Interviewer: What surface does this nanobody cover on Blc, the outer membrane lipoprotein from Dyella?

The target sequence is: MRVPRIFVMALMAMLALPAARAQQLANAPVQQLDLKRYLGEWHEIAHLPMFFQRQCVDTISAAYRSLPDGQVSVHNACRTRDGQMDASDGVARTTPVAGALKVRFAPSWLAWVPWVWADYWVLEVDPEYRWALVGSPSRNYLWVLSRDAHMQRSQFEALRHRAQLRGYPIERLVMSAPLD

The starting binder is: QVQLVESGGGLVQAGGSLRLSCAASGFTSSILVNAWFRRAPGKEREFVAAITSDGSSTYYADSVKGRFTISRDHAKNTVSLQMNSLRPEDTAVYYCAAVTLRYPAPGGYSFRVYWGQGTRVTVSA

Co-folded model of the target and the binder:
């Protein structure tokens, strides 16, 4: 019985670790991104829910446009529970890593608050820029984006699986738009 | 229903003091920042002071630094603005504001700002 405690813990760890490592993907932003092609309108297909109540129910979109100073304007819109469209505006700035942006939605008089800037990591983008997987360093935020307000089921499931391999809690994903 | 109610406004002589108060009720999301703004007749609303909900950080417009102090009472869910060394140019309607999270979006948190109805401060020469 003395071997089971040491070898069982080591054996359980060894059996679990090889399988998990073989299927893991790094949680990191893409090293190359054509920002010009990334601009325009995106529809949210799915997201990880947050700890606070969400006001948006459907018709969730983000629009990105270049600004003269080299930053990117961010216009997020959605339909709320009362049937009205709601929107918020922010700004994104680039970093030395092409797929890593920083985004602020807070009004300018809150810019003195350090936590109003958030990481925006493009984890994957379609070669034709028709879909994107966006996450964060913490793995607490995840979005599946599409140029269309829908996505093929097989494509969504592939993205969901790769997010799982990156360590995201995909069992908590909430659908925001239909699958084909 | 979300509500912000200001009080403590009135008429005061130049060099005098007033304390404004703002009571918050009906919020379902945590307030992250409280602020005071003011609008003088014929002018746009301008920032006066802000405080984080834990009271750890404050920020003031240059025109009020050293004269105004923002504070928060967590037990009463109120925010106050102590206004000292008042000047005629401080005459305005003073508005309380509260900032909450809206929803996360790609690229971070969205925020919402709630406004009170205002309380009038008149500083006579």
């Amino acid at each position: 019985m003395r071997v089971p405690r040491i070898f069982v813990m080591a054996l359980m760890a060894m059996l679990a670790l090889p399988a998990a490592r073989a299927q893991q993907l790094a949680n990191a932003p893409v090293q190359q991104l054509d920002l010009k092609r990334y601009l325009g309108e995106w529809h949210e297909i799915a997201h990880l829910p947050m700890f606070f109540q969400r006001q948006c129910v459907d018709t969730i979109s983000a629009a990105y446009r270049s600004l003269p100073d080299g930053q990117v304007s961010v216009h997020n819109a959605c339909r709320t529970r009362d049937g009205q469209m709601d929107a918020s505006d922010g700004v994104a700035r680039t970093t030395p890593v092409a797929g890593a942006l920083k985004v602020r939605f807070a009004p300018s008089w809150l810019a003195w608050v350090p936590w109003v800037w958030a990481d925006y990591w493009v984890l994957e983008v379609d070669p034709e820029y028709r879909w994107a997987l966006v996450g964060s360093p913490s793995r607490n935020y995840l979005w599946v984006l599409s140029r269309d307000a829908h996505m093929q089921r097989s494509q969504f499931e592939a993205l969901r699986h790769r997010a799982q391999l990156r360590g995201y809690p995909i069992e908590r994903l909430v659908m925001s738009a239909p699958l084909d | 229903q979300v509500q912000l109610v200001e009080s403590g406004g009135g008429l005061v002589q130049a060099g005098g003091s007033l304390r404004l108060s703002c009571a918050a009720s009906g919020f379902t999301s945590s307030i992250l920042v409280n602020a005071w703004f003011r609008r003088a007749p014929g002018k746009e609303r301008e920032f006066v002071a802000a405080i984080t909900s834990d009271g750890s950080s404050t920020y003031y417009a240059d025109s009020v630094k050293g004269r105004f102090t923002i504070s928060r009472d967590h037990a009463k869910n109120t925010v106050s603005l102590q206004m000292n060394s008042l000047r005629p140019e401080d005459t305005a309607v003073y508005y309380c504001a509260a900032v909450t999270l809206r929803y996360p979006a790609p690229g971070g948190y969205s925020f919402r700002v709630y406004w009170g109805q205002g309380t009038r401060v008149t500083v006579s020469a």

Designer: It covers a set of strands and neighbouring loops rich in aromatic residues. Its CDR3 reaches the strands, while all three CDRs and some framework residues gather around target Trp109, Leu110, Trp112 and Trp115. Numbering is sequential along each chain. All structures and binding outcomes here are computed, not measured.

Interviewer: Is Tyr103Phe worth making in the binder?

Designer: Not for binding; no difference is expected. Without its hydroxyl, this CDR3 ring keeps target Cys56 and trades Arg54 for Cys78 and Ala87.

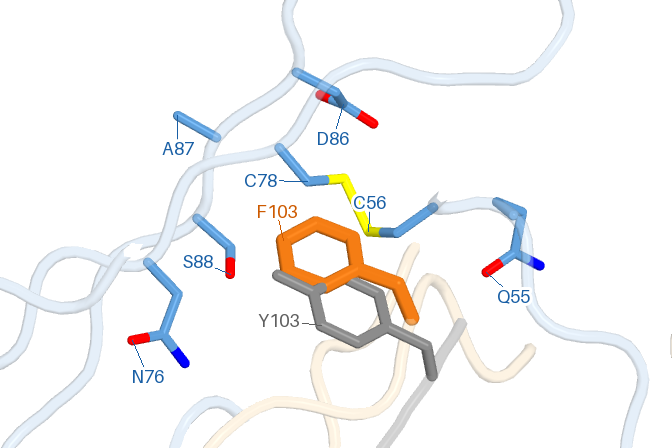
Tyr103Phe, with the old side chain gray, the new one orange, and target residues including Cys56, Cys78 and Ala87 blue. Here and below, any dashes link polar atoms that lie close in one sampled model; some don't hold up in repeat predictions, and the text doesn't count them.

Interviewer: Is the Pro106Arg mutant stronger than the parent, our best design so far?

Designer: No, it is predicted to be equivalent. In CDR3, proline rests against target Tyr120 and Trp143. Arginine keeps Trp143, reaches Ala62 and Leu145, and adds a salt bridge to Glu44 and a backbone hydrogen bond to Asn76. Binder Leu32 and Phe111 lose target Trp115, perhaps offsetting those gains.

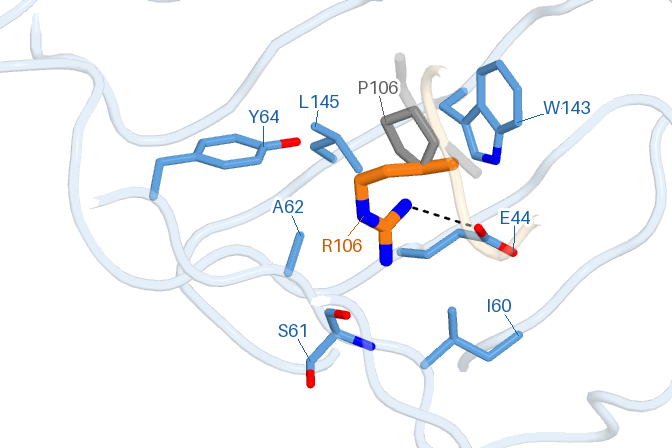
Pro106Arg beside target Glu44, Ala62, Trp143 and Leu145.

Interviewer: Does Tyr103Trp make a better or a worse binder?

Designer: Neither; modelled binding stays comparable. The larger ring keeps target Cys56 and exchanges Arg54 for Ser88, so this position seems tolerant of different aromatics.

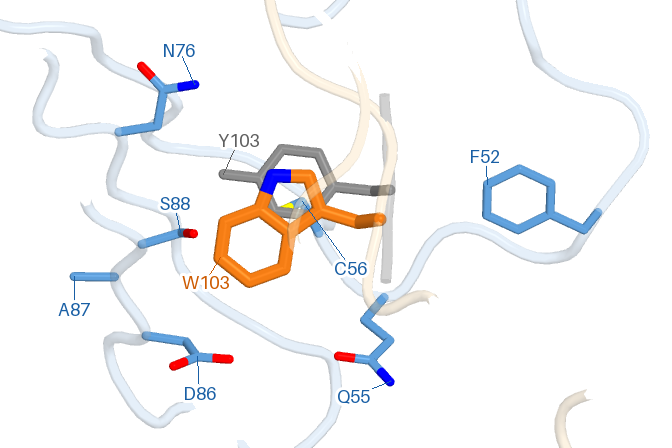
Tyr103Trp near target Cys56 and Ser88.

Interviewer: Suppose someone swaps in Ser57Gly. Is that an upgrade?

Designer: More of a wash, by prediction. This CDR2 serine lies against target Trp112, which glycine only grazes, suggesting the side chain contributes little.

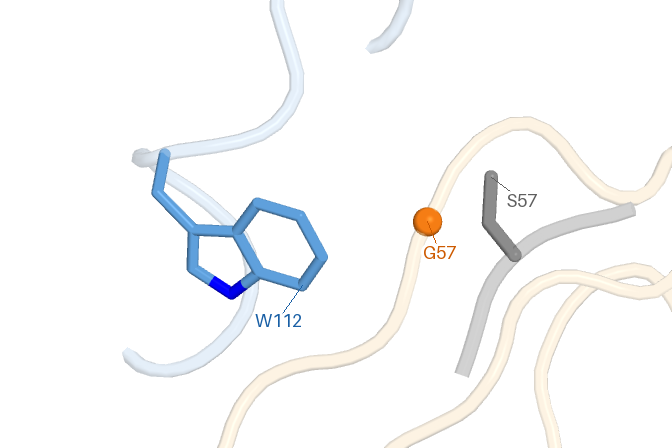
Ser57Gly beside target Trp112.

Interviewer: Is Pro104Val/Tyr109Ala worth it?

Designer: Not for binding, which is expected to hold level. Valine keeps proline's contacts with target Met50 and Phe52, adding Trp143 and a backbone hydrogen bond to Arg54. Alanine gives up tyrosine's hold on target Phe52 and Tyr141. These CDR3 changes may cancel out.

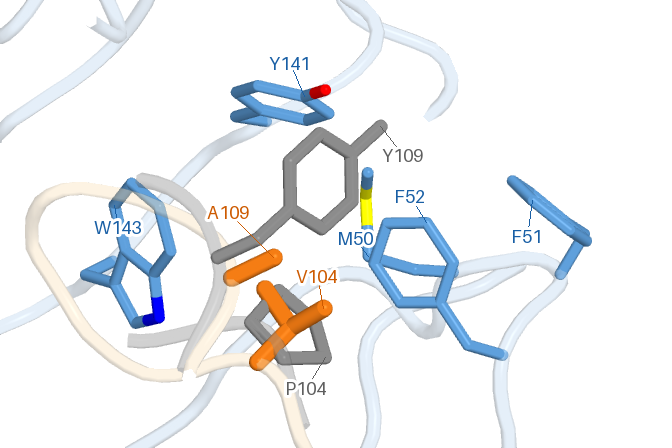
Pro104Val/Tyr109Ala with target Met50, Phe52, Tyr141 and Trp143.

Interviewer: Is Gly108Ala stronger than the parent?

Designer: No, it is predicted to be weaker. This CDR3 glycine sits just within reach of target Phe105, Ala118 and Trp143. The mutant cannot be placed reliably, so crowding or backbone strain is only a guess.

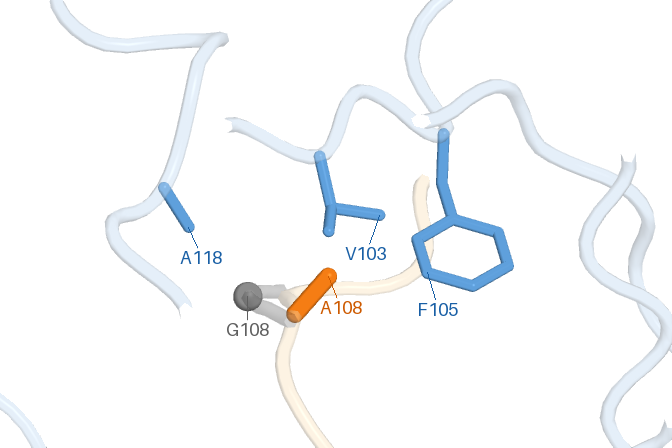
Gly108Ala with target Val103, Phe105 and Ala118.

Interviewer: Does Ala50Arg leave the binder better or worse?

Designer: Worse, in the prediction. The small CDR2 alanine nestles against target Trp112. A long, charged side chain may suit that hydrophobic patch poorly, though the mutant's structure is too uncertain to say.

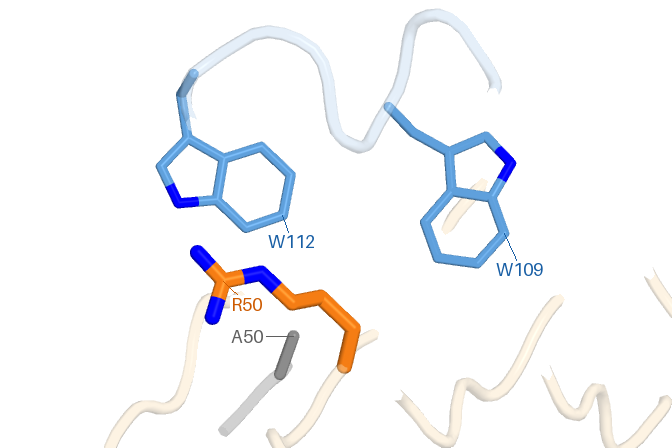
Ala50Arg with target Trp109 and Trp112.

Interviewer: Would Thr58Ile/Ala105Phe be an upgrade?

Designer: No, computed binding is much the same. Binder position 58 only brushes target Trp112 either way. In CDR3, phenylalanine trades alanine's contacts with target Asn76 and Phe105 for Cys56, Cys78 and Ser88.

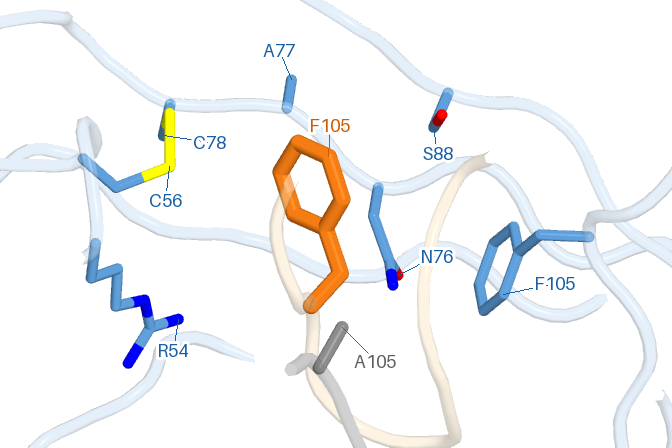
Ala105Phe among target Cys56, Asn76, Cys78 and Ser88.

Interviewer: What about Leu101Phe? Worth it?

Designer: No gain or loss is expected. This CDR3 position moves from target Phe52 to Phe51, apparently exchanging one hydrophobic contact for a similar one.

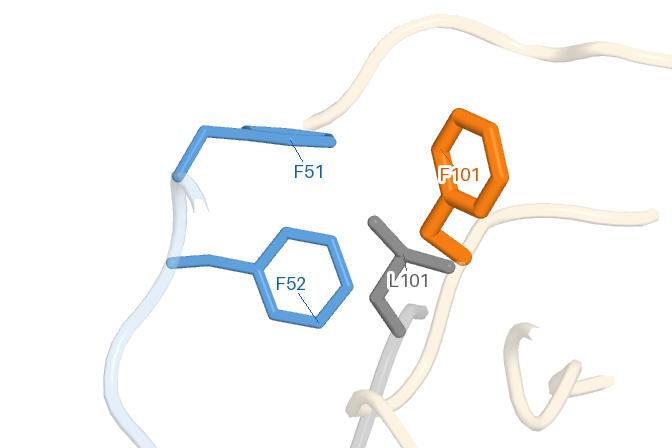
Leu101Phe beside target Phe51 and Phe52.

Interviewer: Does Arg102Lys bind more strongly than the parent?

Designer: No, about equally, as modelled. Either positive side chain in CDR3 forms a salt bridge with target Asp86, while a hydrogen bond moves from the backbone of target Ala87 to Ser88. Binder Pro104 and Tyr109 lose target Phe52 without evident net cost.

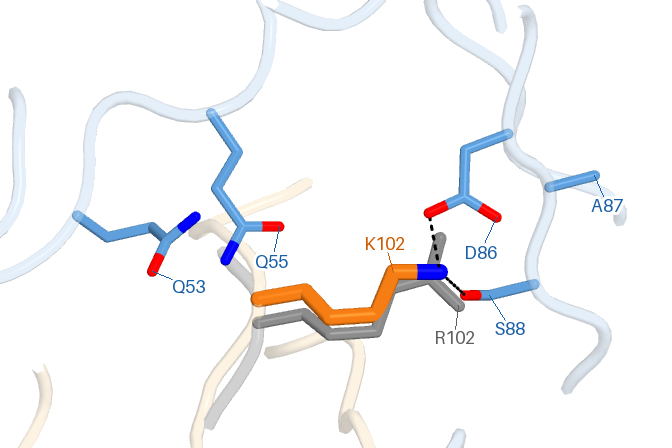
Arg102Lys near target Asp86, Ala87 and Ser88.

Interviewer: Better or worse with Ala50Val?

Designer: Neither; predicted binding is comparable. Valine keeps target Trp112 and adds Trp109 and Leu110. Modest hydrophobic bulk seems acceptable here, but extra contacts need not bring a gain.

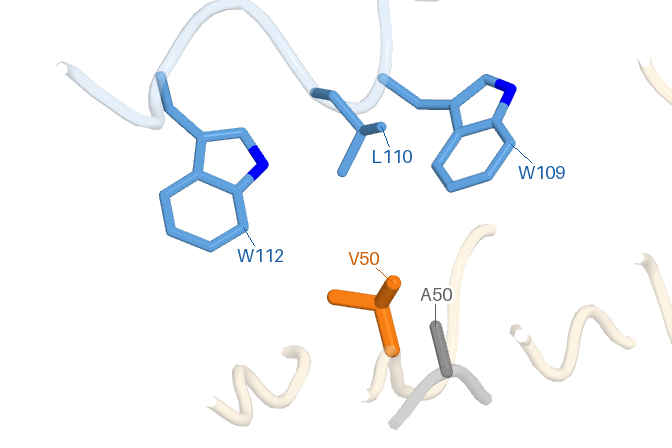
Ala50Val against target Trp109, Leu110 and Trp112.

Interviewer: Suppose Pro106Ile goes in. An upgrade?

Designer: Yes, a large predicted upgrade, and this mutant replaces the starting design as parent. Isoleucine leaves target Tyr120, keeps Trp143, and gains Glu44, Ile60, Ser61, Ala62 and Leu145. Unlike proline, it has a backbone NH, and its backbone hydrogen-bonds to target Asn76. Arginine also makes that bond without a net benefit, so the branched hydrophobic side chain probably matters.

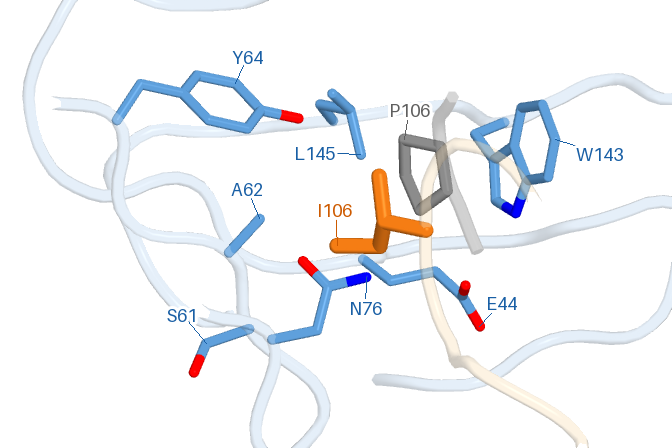
Pro106Ile among target Glu44, Ala62, Asn76, Trp143 and Leu145.

Interviewer: Is Gly107Met/Gly108Val worth adding?

Designer: Probably not; binding is predicted to fall sharply. Both CDR3 glycines only skim the target. Methionine now presses on target Val103, Phe105 and Tyr120, and valine on Ala118 and Tyr141, but binder Ile106 loses its bond to Asn76. The added bulk may distort the loop.

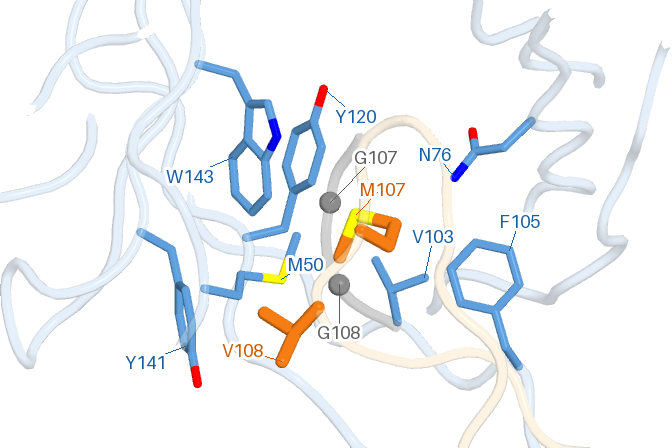
Gly107Met/Gly108Val with target Val103, Phe105, Tyr120 and Tyr141.

Interviewer: Is Arg102Tyr/Gly107Asp stronger than the parent?

Designer: No, far weaker by prediction. Tyrosine replaces the salt bridge to target Asp86 with a hydrogen bond, and aspartate puts a charge against target Phe105. Binder Ile106 again loses its backbone bond. Either change could be responsible.

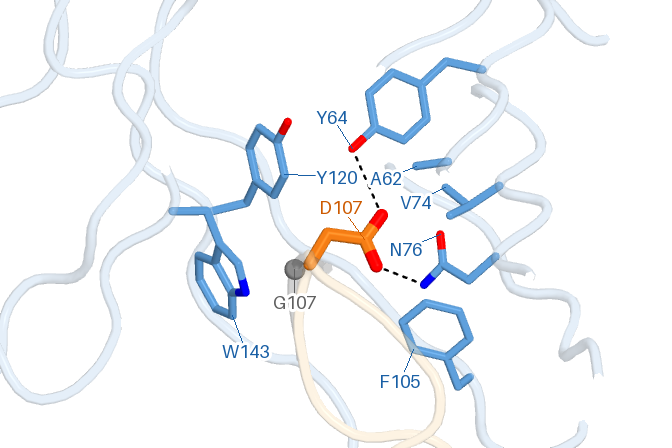
Gly107Asp near target Asn76, Phe105, Tyr120 and Trp143.

Interviewer: Does Pro104Leu/Ile106Tyr give a better or a worse binder?

Designer: A worse one, as modelled. Proline hardly reaches target Arg54 in this parent, whereas leucine meets Met50, Phe52 and Tyr141. Tyrosine hydrogen-bonds to target Glu44 but loses isoleucine's Leu145 contact and backbone bond to Asn76. The ring may fit less well, although its effect cannot be separated from leucine's.

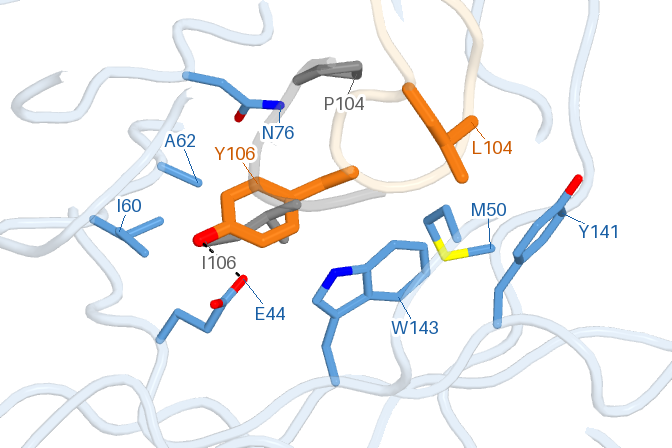
Pro104Leu/Ile106Tyr with target Glu44, Met50, Asn76 and Tyr141.

Interviewer: Would swapping in Val33Ala be an upgrade?

Designer: Yes, a predicted upgrade, and it joins Pro106Ile in the parent. This CDR1 position keeps target Leu110 and releases Trp115. Elsewhere, binder Thr52 gains target Val113 and binder Tyr103 hydrogen-bonds to Asp86, while binder Ser110 loses its bond to Ser88. The smaller residue may let the interface settle differently; its own contacts do not explain the gain.

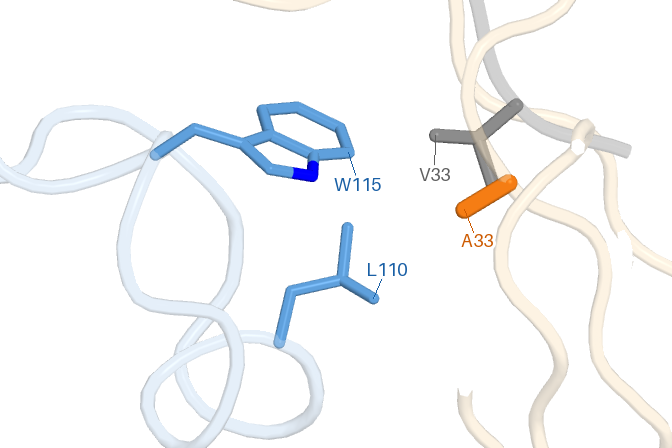
Val33Ala beside target Leu110 and Trp115.

Interviewer: Is Ile106Ala worthwhile?

Designer: Probably not; a steep drop in binding is predicted. Alanine retains the backbone bond to target Asn76 but loses isoleucine's packing, including Ile60, Trp143 and Leu145. The binder shifts, leaving alanine against target Asn76, Ala77 and Cys78. Again, the hydrogen bond alone appears insufficient.

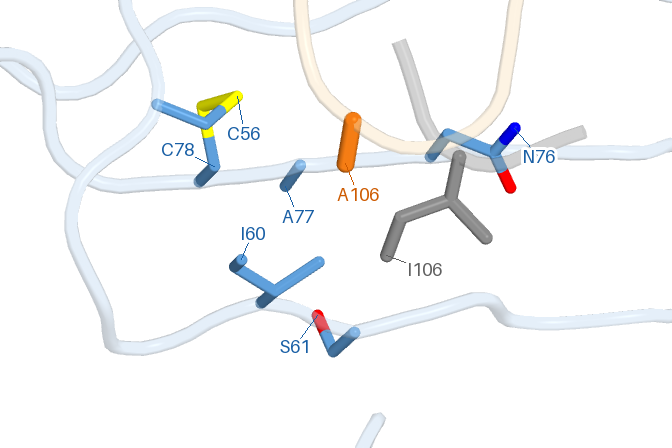
Ile106Ala, with the old binder laid onto the new pose, near target Ile60, Asn76, Ala77 and Cys78.

Interviewer: Is Ala105Ile/Tyr109Phe stronger than the parent?

Designer: Yes, it is predicted to be much stronger, and both changes are kept. Isoleucine retains alanine's contact with target Asn76 and adds target Phe105. Phenylalanine lies against target Met50 and Phe52, as tyrosine does. Binder Ala97 gains target Trp109, binder Val99 gains target Pro107, and binder Ser110 recovers its bond to Ser88. Better hydrophobic packing is plausible, but neither change can take the credit alone.

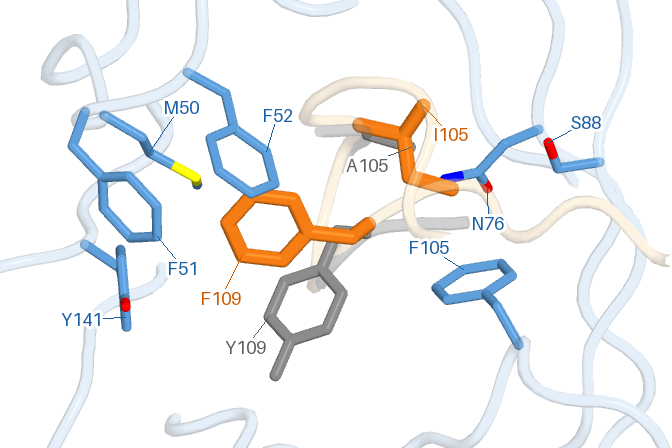
Ala105Ile/Tyr109Phe with target Met50, Phe52, Asn76 and Phe105.

Interviewer: Which design is best overall?

Designer: Val33Ala/Ala105Ile/Pro106Ile/Tyr109Phe, which is predicted to bind far better than the start and has a confidently modelled interface.

Its sequence is: QVQLVESGGGLVQAGGSLRLSCAASGFTSSILANAWFRRAPGKEREFVAAITSDGSSTYYADSVKGRFTISRDHAKNTVSLQMNSLRPEDTAVYYCAAVTLRYPIIGGFSFRVYWGQGTRVTVSA

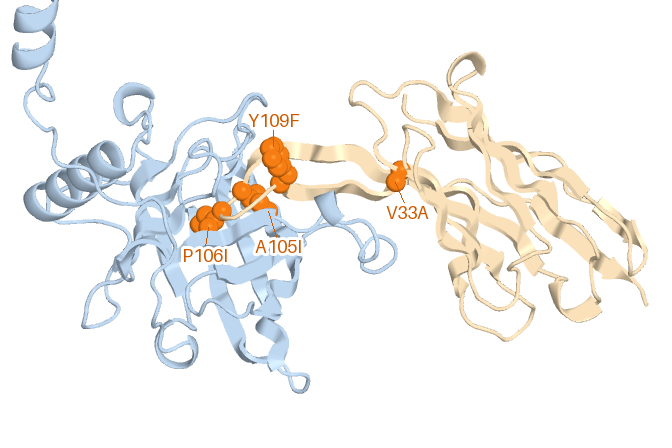
The whole final complex, with the target pale blue, the binder pale orange, and side chains that differ from the start as orange spheres.

Interviewer: What does this target want from a binder?

Designer: The predictions favor well-fitted hydrophobic side chains in CDR3. The clearest case is binder Ile106, against target Ile60, Trp143 and Leu145, with its backbone bonded to Asn76. They also favor binder Ile105 and Phe109 as a pair, and a small alanine at 33. Binder position 102 can pair with target Asp86 through arginine or lysine, and 103 accepts several aromatics. Around the target's tryptophans, the best design keeps binder Phe37 and Phe47 on Trp109, and binder Ala50 and Tyr59 on Trp112.

In the binder, the predictions argue against arginine at 50, alanine at 106 and enlarging Gly108. Keeping Gly107 and avoiding tyrosine at 106 also look prudent, though that evidence comes only from paired changes.